# A nanobody interface on a DUF1905 protein

The target is a DUF1905 domain-containing protein from Erythrobacteraceae, and the sequence shown may be just one domain of it.

Target sequence: MSREVHFTASIETVFIEVGFDPAWFVTLPPAAAAEITAITLASGARRAFGAVKVEARIGGSEWKTQLNAGADTWTLPIKKPVRLAEGLTSGVPLAVSLKVL

Starting nanobody (VHH) sequence: QVQLVESGGGLVQAGGSLRLSCAASGNILSRAYMGWYRQTPGSQRELVATIKIKSTNYAGNTNYVDSVKGRFTISGDNAKNTVYLQMSSLKPEDTAVYYCNLFRRRGEDDYFDFYWGQGTQVTVSS

The predicted pose of the binder on its target:
């Protein structure tokens, strides 16, 4: 069974507090979220409170992180070094690859 | 990891009040922010209020969107791992699904955790 999931999503940002950069993240579309869930059930890769460890790839950047459960889907936080290295812009469609670890 | 559960939503007449609660489970570390965001169909989530989670003191470091200043108050109870949003003088335009959020920066590489609750509906009738 493939442990890889590929999708396109737009980067979302939310403001936290004056003096901090916004948080940058993507929300997995329904098809991709269902794939992640199926892989985790088949492989037993789930953690307490629904976290899933993944290796994410965007452009030339590849890093290990966790998907966090949200309202009926998963979210992928985008760390600042990746955002800067890839020149990411909120609201623009972004190709994402995830490998469930 | 953290799980967030909202409660306290409902239907209320304009001018009324509601108190939302967000209970956090799991391991909450210092330097976390919790907050409330709201969303109407077809829109992105809008900031309502945030508060920095401190070990002993809840006063300070709060932030509000201008449209709710003077009407809404965010507060926390560290003993219960719970954040509240006291909403008063409610208006029909406050109608939305209200989501609790936790944001925490991690470590040296600007990693962060960003968790959402499932939401609680607030409906303000005129």
């Amino acid at each position: 069974m493939s442990r890889e999931v590929h999708f396109t999503a737009s980067i979302e940002t939310v403001f936290i507090e004056v003096g901090f950069d916004p948080a940058w993240f993507v929300t997995l579309p329904p098809a991709a979220a269902a794939e992640i869930t199926a892989i985790t059930l088949a492989s037993g890769a789930r953690r307490a409170f629904g976290a899933v460890k993944v290796e994410a790839r965007i452009g030339g950047s590849e890093w290990k992180t966790q998907l966090n459960a949200g309202a009926d889907t998963w979210t992928l936080p985008i760390k600042k070094p990746v955002r800067l290295a890839e020149g990411l812009t909120s609201g623009v469609p972004l190709a994402v690859s995830l490998k469930v670890l | 990891q953290v799980q967030l559960v909202e409660s306290g939503g409902g239907l209320v007449q304009a001018g009324g009040s509601l108190r939302l609660s967000c209970a956090a489970s799991g391991n909450i570390l210092s330097r976390a922010y919790m907050g409330w965001y709201r969303q109407t169909p077809g829109s992105q989530r809008e900031l309502v209020a945030t508060i920095k989670i401190k070990s002993t003191n809840y006063a300070g470091n709060t932030n509000y969107v201008d449209s709710v200043k003077g009407r809404f108050t965010i507060s926390g109870d560290n003993a219960k791992n719970t954040v509240y949003l006291q909403m008063s003088s409610l208006k029909p335009e406050d109608t939305a699904v209200y989501y609790c959020n936790l944001f925490r920066r991690r470590g040296e590489d600007d990693y962060f955790d960003f968790y959402w609750g499932q939401g609680t509906q607030v409906t303000v009738s005129s």

The site spans several strands and their adjoining loops. Target residues V14, I16, A23, F25 and P77 offer nonpolar surface, T65, Q66 and N68 offer hydrogen-bonding groups, and K79 and K80 carry positive charge. The nanobody meets this site with CDR3, parts of CDR1 and CDR2, and its framework. Numbering runs sequentially along each chain and follows no antibody scheme.

All structures and outcomes here are computed predictions, and none comes from an experiment. Each step makes a substitution in the working design, the best binder so far, and is judged against it.

## CDR2 and CDR3

Step 1 applies T56S, and predicted binding stays about the same. This CDR2 position makes no lasting contact with the target as threonine or serine, so the missing methyl group probably has little to affect. T56 stays.

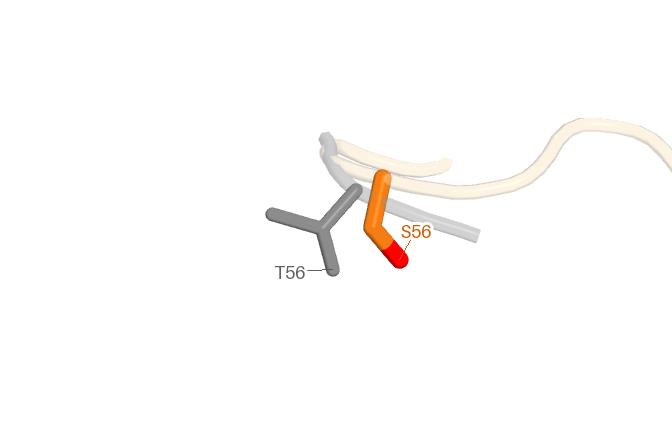
T56S, with the old binder overlaid on the new pose and no target residue near enough to draw; close-ups show the old side chain in gray, the new in orange and target residues in blue. In every panel, a dashed line is a polar contact in that particular model; the discussion ignores those that don't recur across predictions.

In step 2, the predicted affinity of the F112L variant comes out about even with the working design. In CDR3, F112 rests against target A23, P77 and I78. Leucine gives up that packing and makes a backbone hydrogen bond to target N68. Elsewhere, binder Q1 gains contacts while Y33 and F103 lose some, so the changes may offset one another. F112 stays.

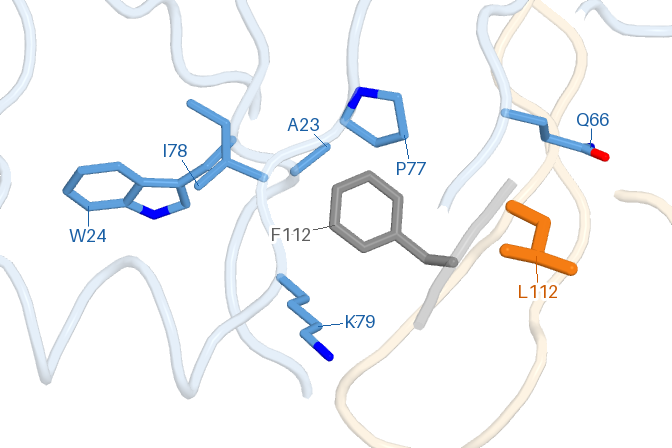
F112L beside target A23, P77 and I78.

Step 3 is F114R, and its predicted binding outlook is strongly negative. F114, in CDR3, lies on target V14, A23 and F25, whereas the arginine variant cannot be placed reliably on the target. A plausible cause is the cost of burying a charge against nonpolar side chains. The substitution is dropped.

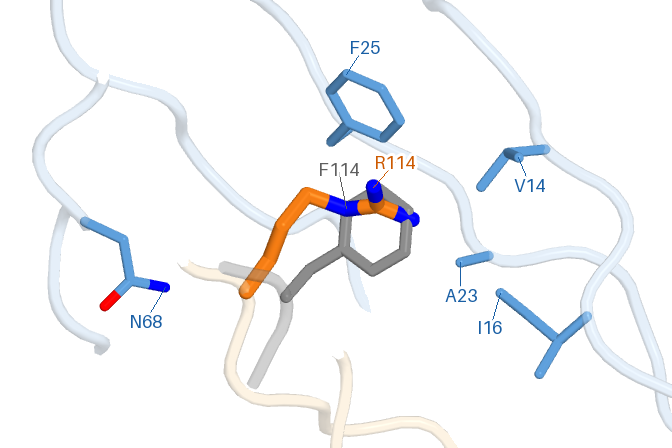
F114R with target V14, I16, A23, F25 and N68.

In step 4, R105Y presumably leaves the binder on par with the working design. The CDR3 arginine only grazes target F20 and D21. Tyrosine settles against F20, and binder Q1 reaches target G50, but the added contact brings no clear benefit. The starting sequence remains the working design.

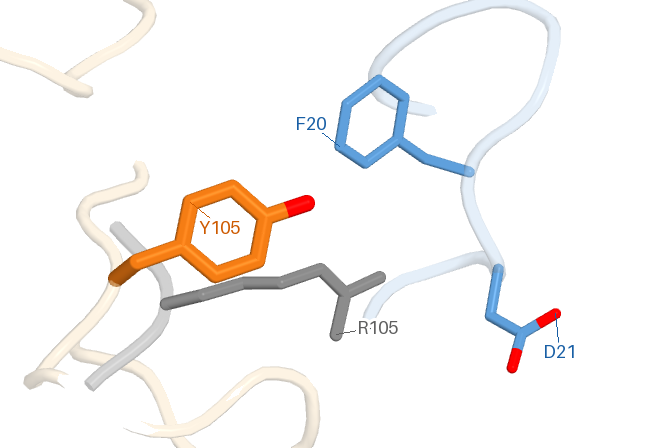
R105Y near target F20 and D21.

## CDR3 along the polar residues

When Y111D is applied in step 5, binding is predicted to strengthen greatly. Tyrosine leans on target K79, and aspartate keeps that contact while adding a hydrogen bond to target T65. Binder R106 also engages target T65 and Q66, and binder D109 meets K79. A carboxylate suits the neighborhood of a lysine, although removing the bulky ring may itself let the loop sit better. Y111D is carried forward.

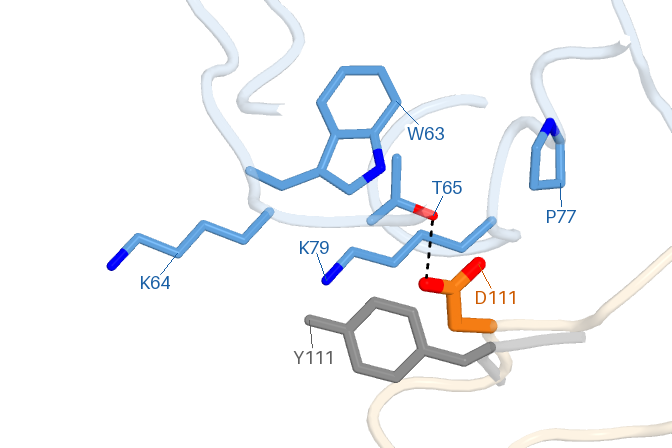
Y111D among target K64, T65, P77 and K79.

In step 6, the computed affinity of the D113T variant falls far behind. Aspartate hydrogen-bonds to target Q66, while threonine only brushes Q66 and N68. Binder D109 shifts from target K79 to P81, and binder D110 comes near the like-charged target D21. The β-branched threonine may be distorting the loop, and D113 is retained.

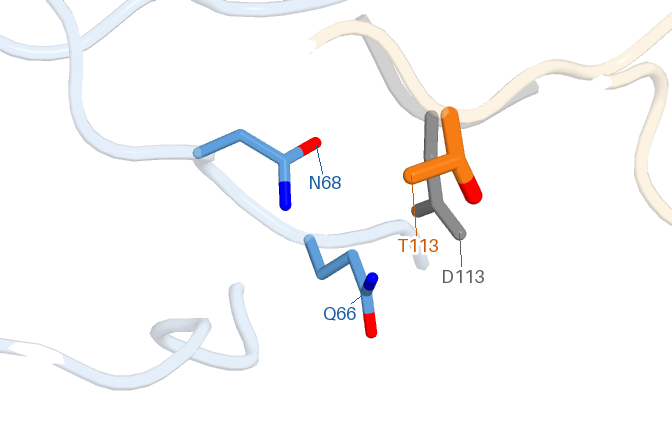
D113T with target Q66 and N68.

## CDR3 on the nonpolar patch

Step 7, F114Y, has a strongly negative predicted outlook. F114 now contacts target V14, I16, A23 and F25, with a backbone hydrogen bond to N68. The tyrosine variant yields no dependable bound structure. Its extra hydroxyl may be too polar or too large for this spot, and it is not adopted.

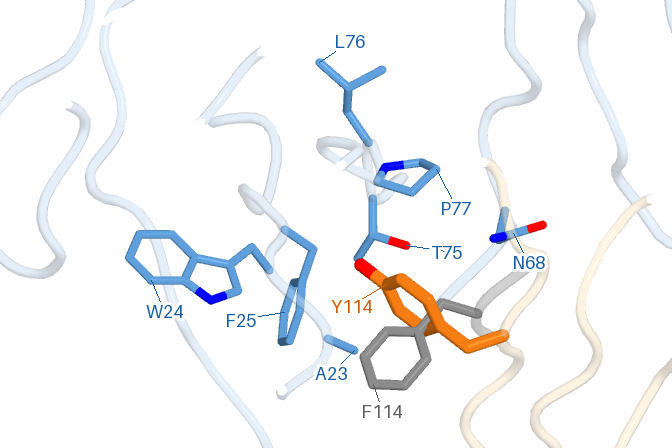
F114Y with target A23, F25, N68 and T75.

Step 8 tries F112L with D111 in place, and the binder is expected to be far inferior to the working design. Phenylalanine covers target A23 and P77, but leucine reaches only A23. Binder Y33, T50 and F103 lose contacts, and binder D110 approaches target D21, another acid. F112 stays. The same substitution is neutral in step 2, so tolerance can depend on the neighboring sequence.

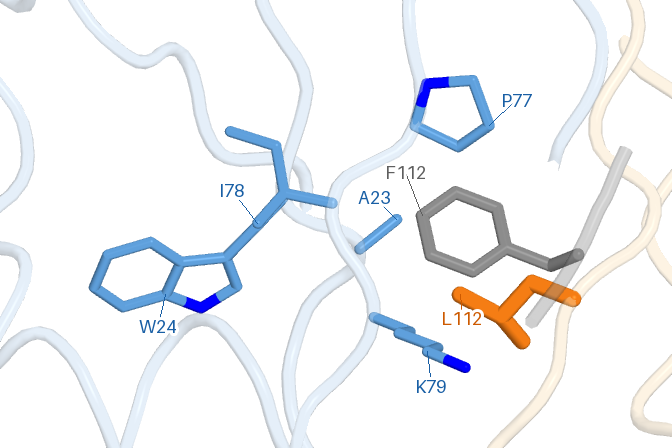
F112L alongside target A23, W24 and P77.

When F114L is applied in step 9, modelled binding becomes much stronger. Leucine keeps target V14 and F25 and the backbone bond to N68, and trades I16 and A23 for T75. Binder R45 gains a hydrogen bond to target T27, while binder T50 and D113 settle against target F15 and N68, respectively. Given the arginine and tyrosine results, a compact hydrophobic side chain seems to seat the nanobody best. The working design becomes Y111D+F114L.

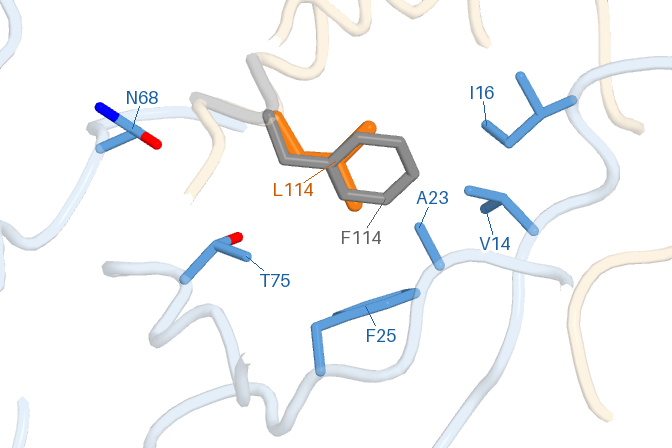
F114L among target V14, I16, A23, F25, N68 and T75.

In step 10, the predicted affinity of the F112R variant comes out far behind. Arginine replaces the packing against target A23 and P77 with hydrogen bonds to the backbone of target D21 and P22. Binder R45 loses its salt bridge to target E12 and its bond to T27. The new polar contacts apparently cannot repay the lost nonpolar fit, so F112 remains.

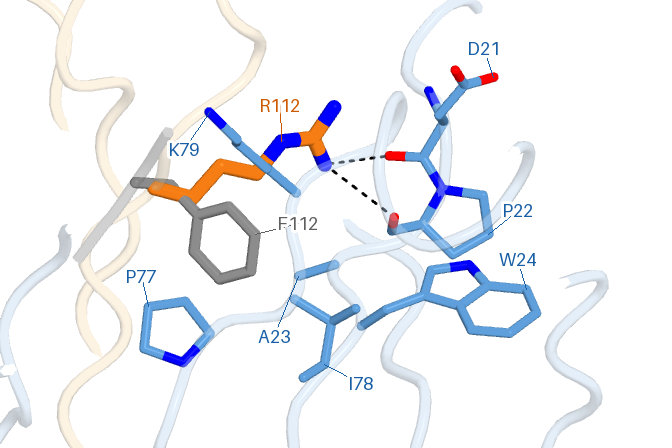
F112R with target D21, P22, A23 and P77.

Step 11 is F112M, and the predicted outlook is negative, though less severely so. Methionine touches target A23 and P77 as phenylalanine does, yet binder R45 again loses target E12 and T27. A flexible chain may brace the interface less well than a rigid ring. The substitution is set aside.

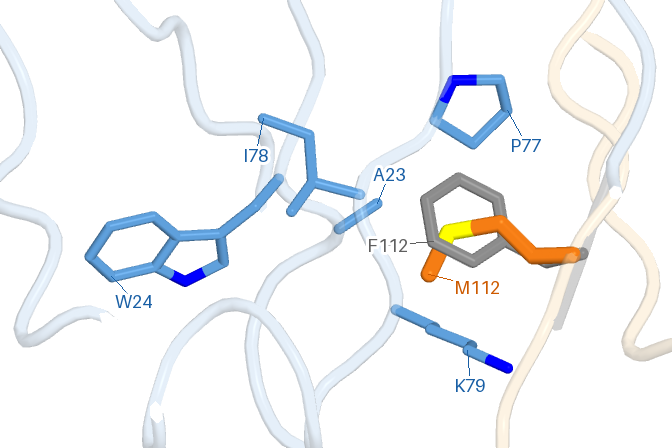
F112M next to target A23, W24 and P77.

## CDR3 across the patch and its margins

In step 12, Y115F presumably binds on par with the working design. Tyrosine lies against target G50 and N68, and phenylalanine keeps only N68. The hydroxyl appears to contribute little, but with no gain from removing it, Y115 stays.

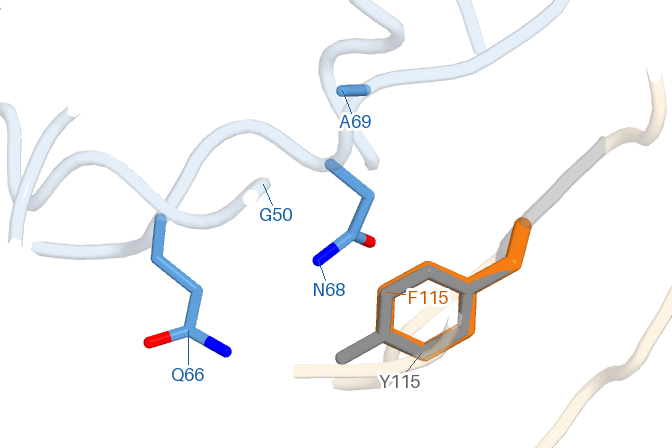
Y115F near target G50, Q66, N68 and A69.

When D110Y is applied in step 13, predicted binding is essentially unchanged. Aspartate skims target K79, K80 and P81, whereas tyrosine rests against K80 and P81. As in step 4, extra aromatic contact does not ensure improvement, and D110 is kept.

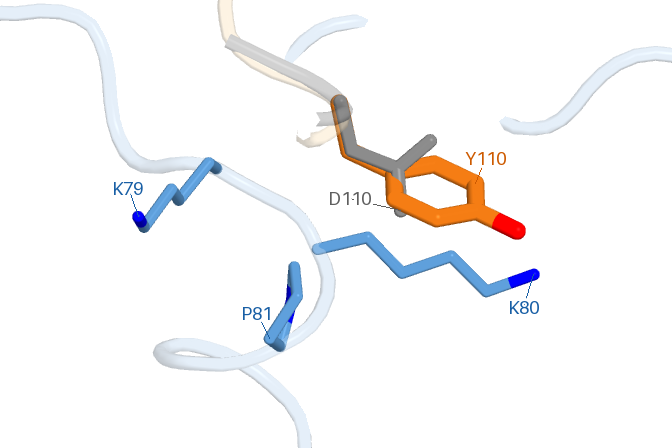
D110Y beside target K79, K80 and P81.

In step 14, the computed affinity of the D111A variant comes out about even. Alanine loses the hydrogen bond to target T65 and hardly reaches K79, and binder R106 leaves target Q66. This suggests that the gain in step 5 owes more to removing tyrosine than to adding a charge or hydrogen bond. D111 stays.

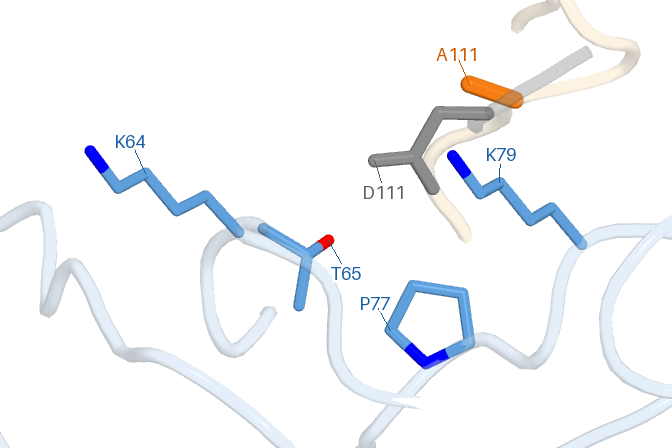
D111A with target K64, T65, P77 and K79.

Step 15, Y115Q, has a neutral predicted outlook. Glutamine keeps the contact with target N68 and loses G50, while binder R45 and T50 let go of target T27 and F15. An aromatic ring seems unnecessary here, and the working design is unchanged.

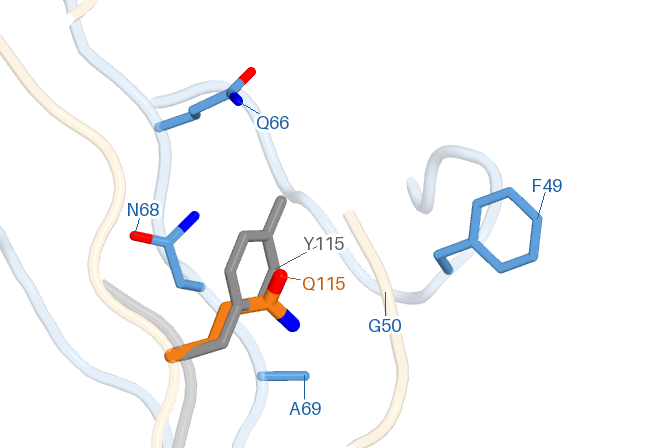
Y115Q near target F49, G50 and N68.

In step 16, F112W is expected to make the binder far inferior. Tryptophan retains target A23 and P77 and adds W24, while binder D111 loses its bond to target T65. That bond looks dispensable in step 14, so the contacts do not explain the drop. The larger ring may strain the loop, and F112 is retained.

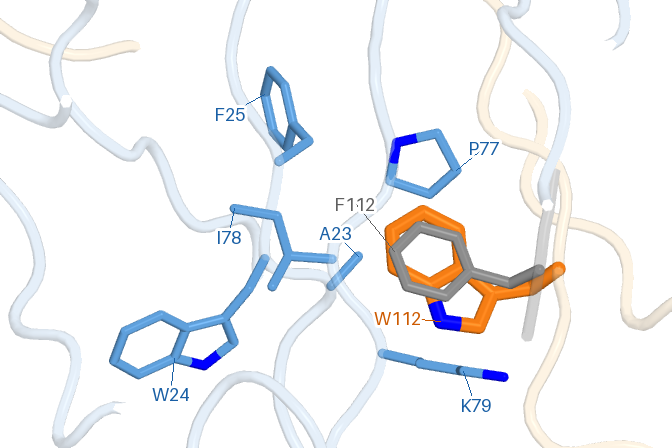
F112W among target A23, W24, F25 and P77.

When D113L is applied in step 17, predicted binding holds about level. Leucine exchanges the hydrogen bonds to target Q66 and N68 for packing against Q66. Binder W116 gains a backbone bond to target A69, while binder T50 and R106 lose contacts. Hydrogen bonding at 113 thus seems optional, and threonine's shape may be the trouble in step 6, although that step precedes F114L. D113 stays.

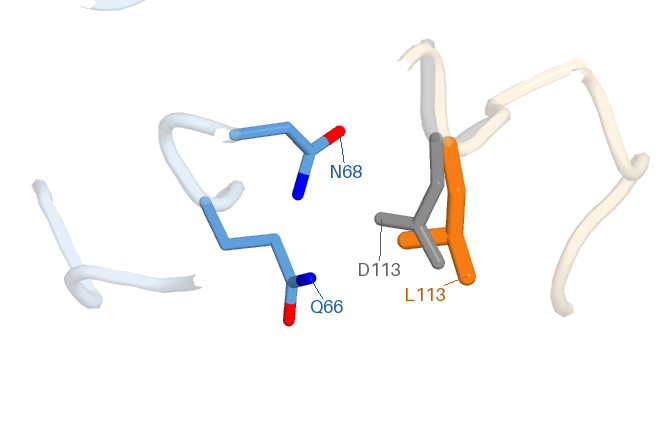
D113L with target Q66 and N68.

## The whole interface

The best design is Y111D+F114L, which is predicted to bind far better than the start and has a confidently modelled interface.

Final sequence: QVQLVESGGGLVQAGGSLRLSCAASGNILSRAYMGWYRQTPGSQRELVATIKIKSTNYAGNTNYVDSVKGRFTISGDNAKNTVYLQMSSLKPEDTAVYYCNLFRRRGEDDDFDLYWGQGTQVTVSS

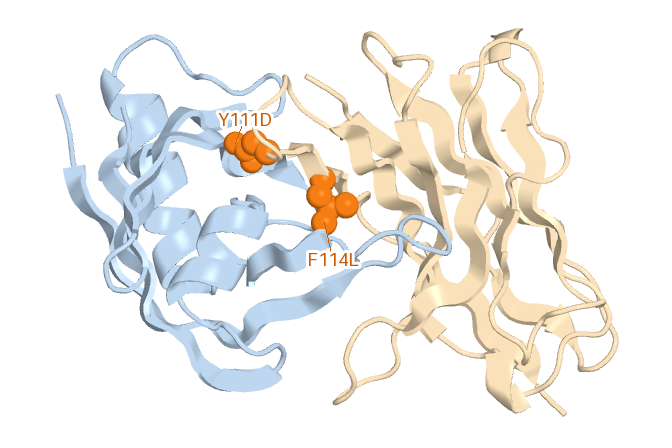
The final complex, with the target in pale blue, the binder in pale orange and the Y111D and F114L side chains as orange spheres.

The predictions favor a binder anchored on the target's nonpolar surface through CDR3 positions 112 and 114. At 114, they favor compact, hydrophobic leucine against target V14, F25 and T75. At 112, nothing tried improves on phenylalanine against target A23 and P77. Binder Y33, Y37, R45, L47, F103 and W116 supply surrounding contacts, although no substitution tests them.

At 111, facing target T65 and K79, a small side chain is favored, with aspartate and alanine about equal. Position 113 accepts aspartate or leucine beside target Q66, and the substitutions at 56, 105, 110 and 115 make little difference. The predictions argue against arginine or tyrosine at 114, tyrosine at 111 and threonine at 113. Once D111 is present, they also argue against replacing F112 with a smaller, more flexible, charged or larger side chain.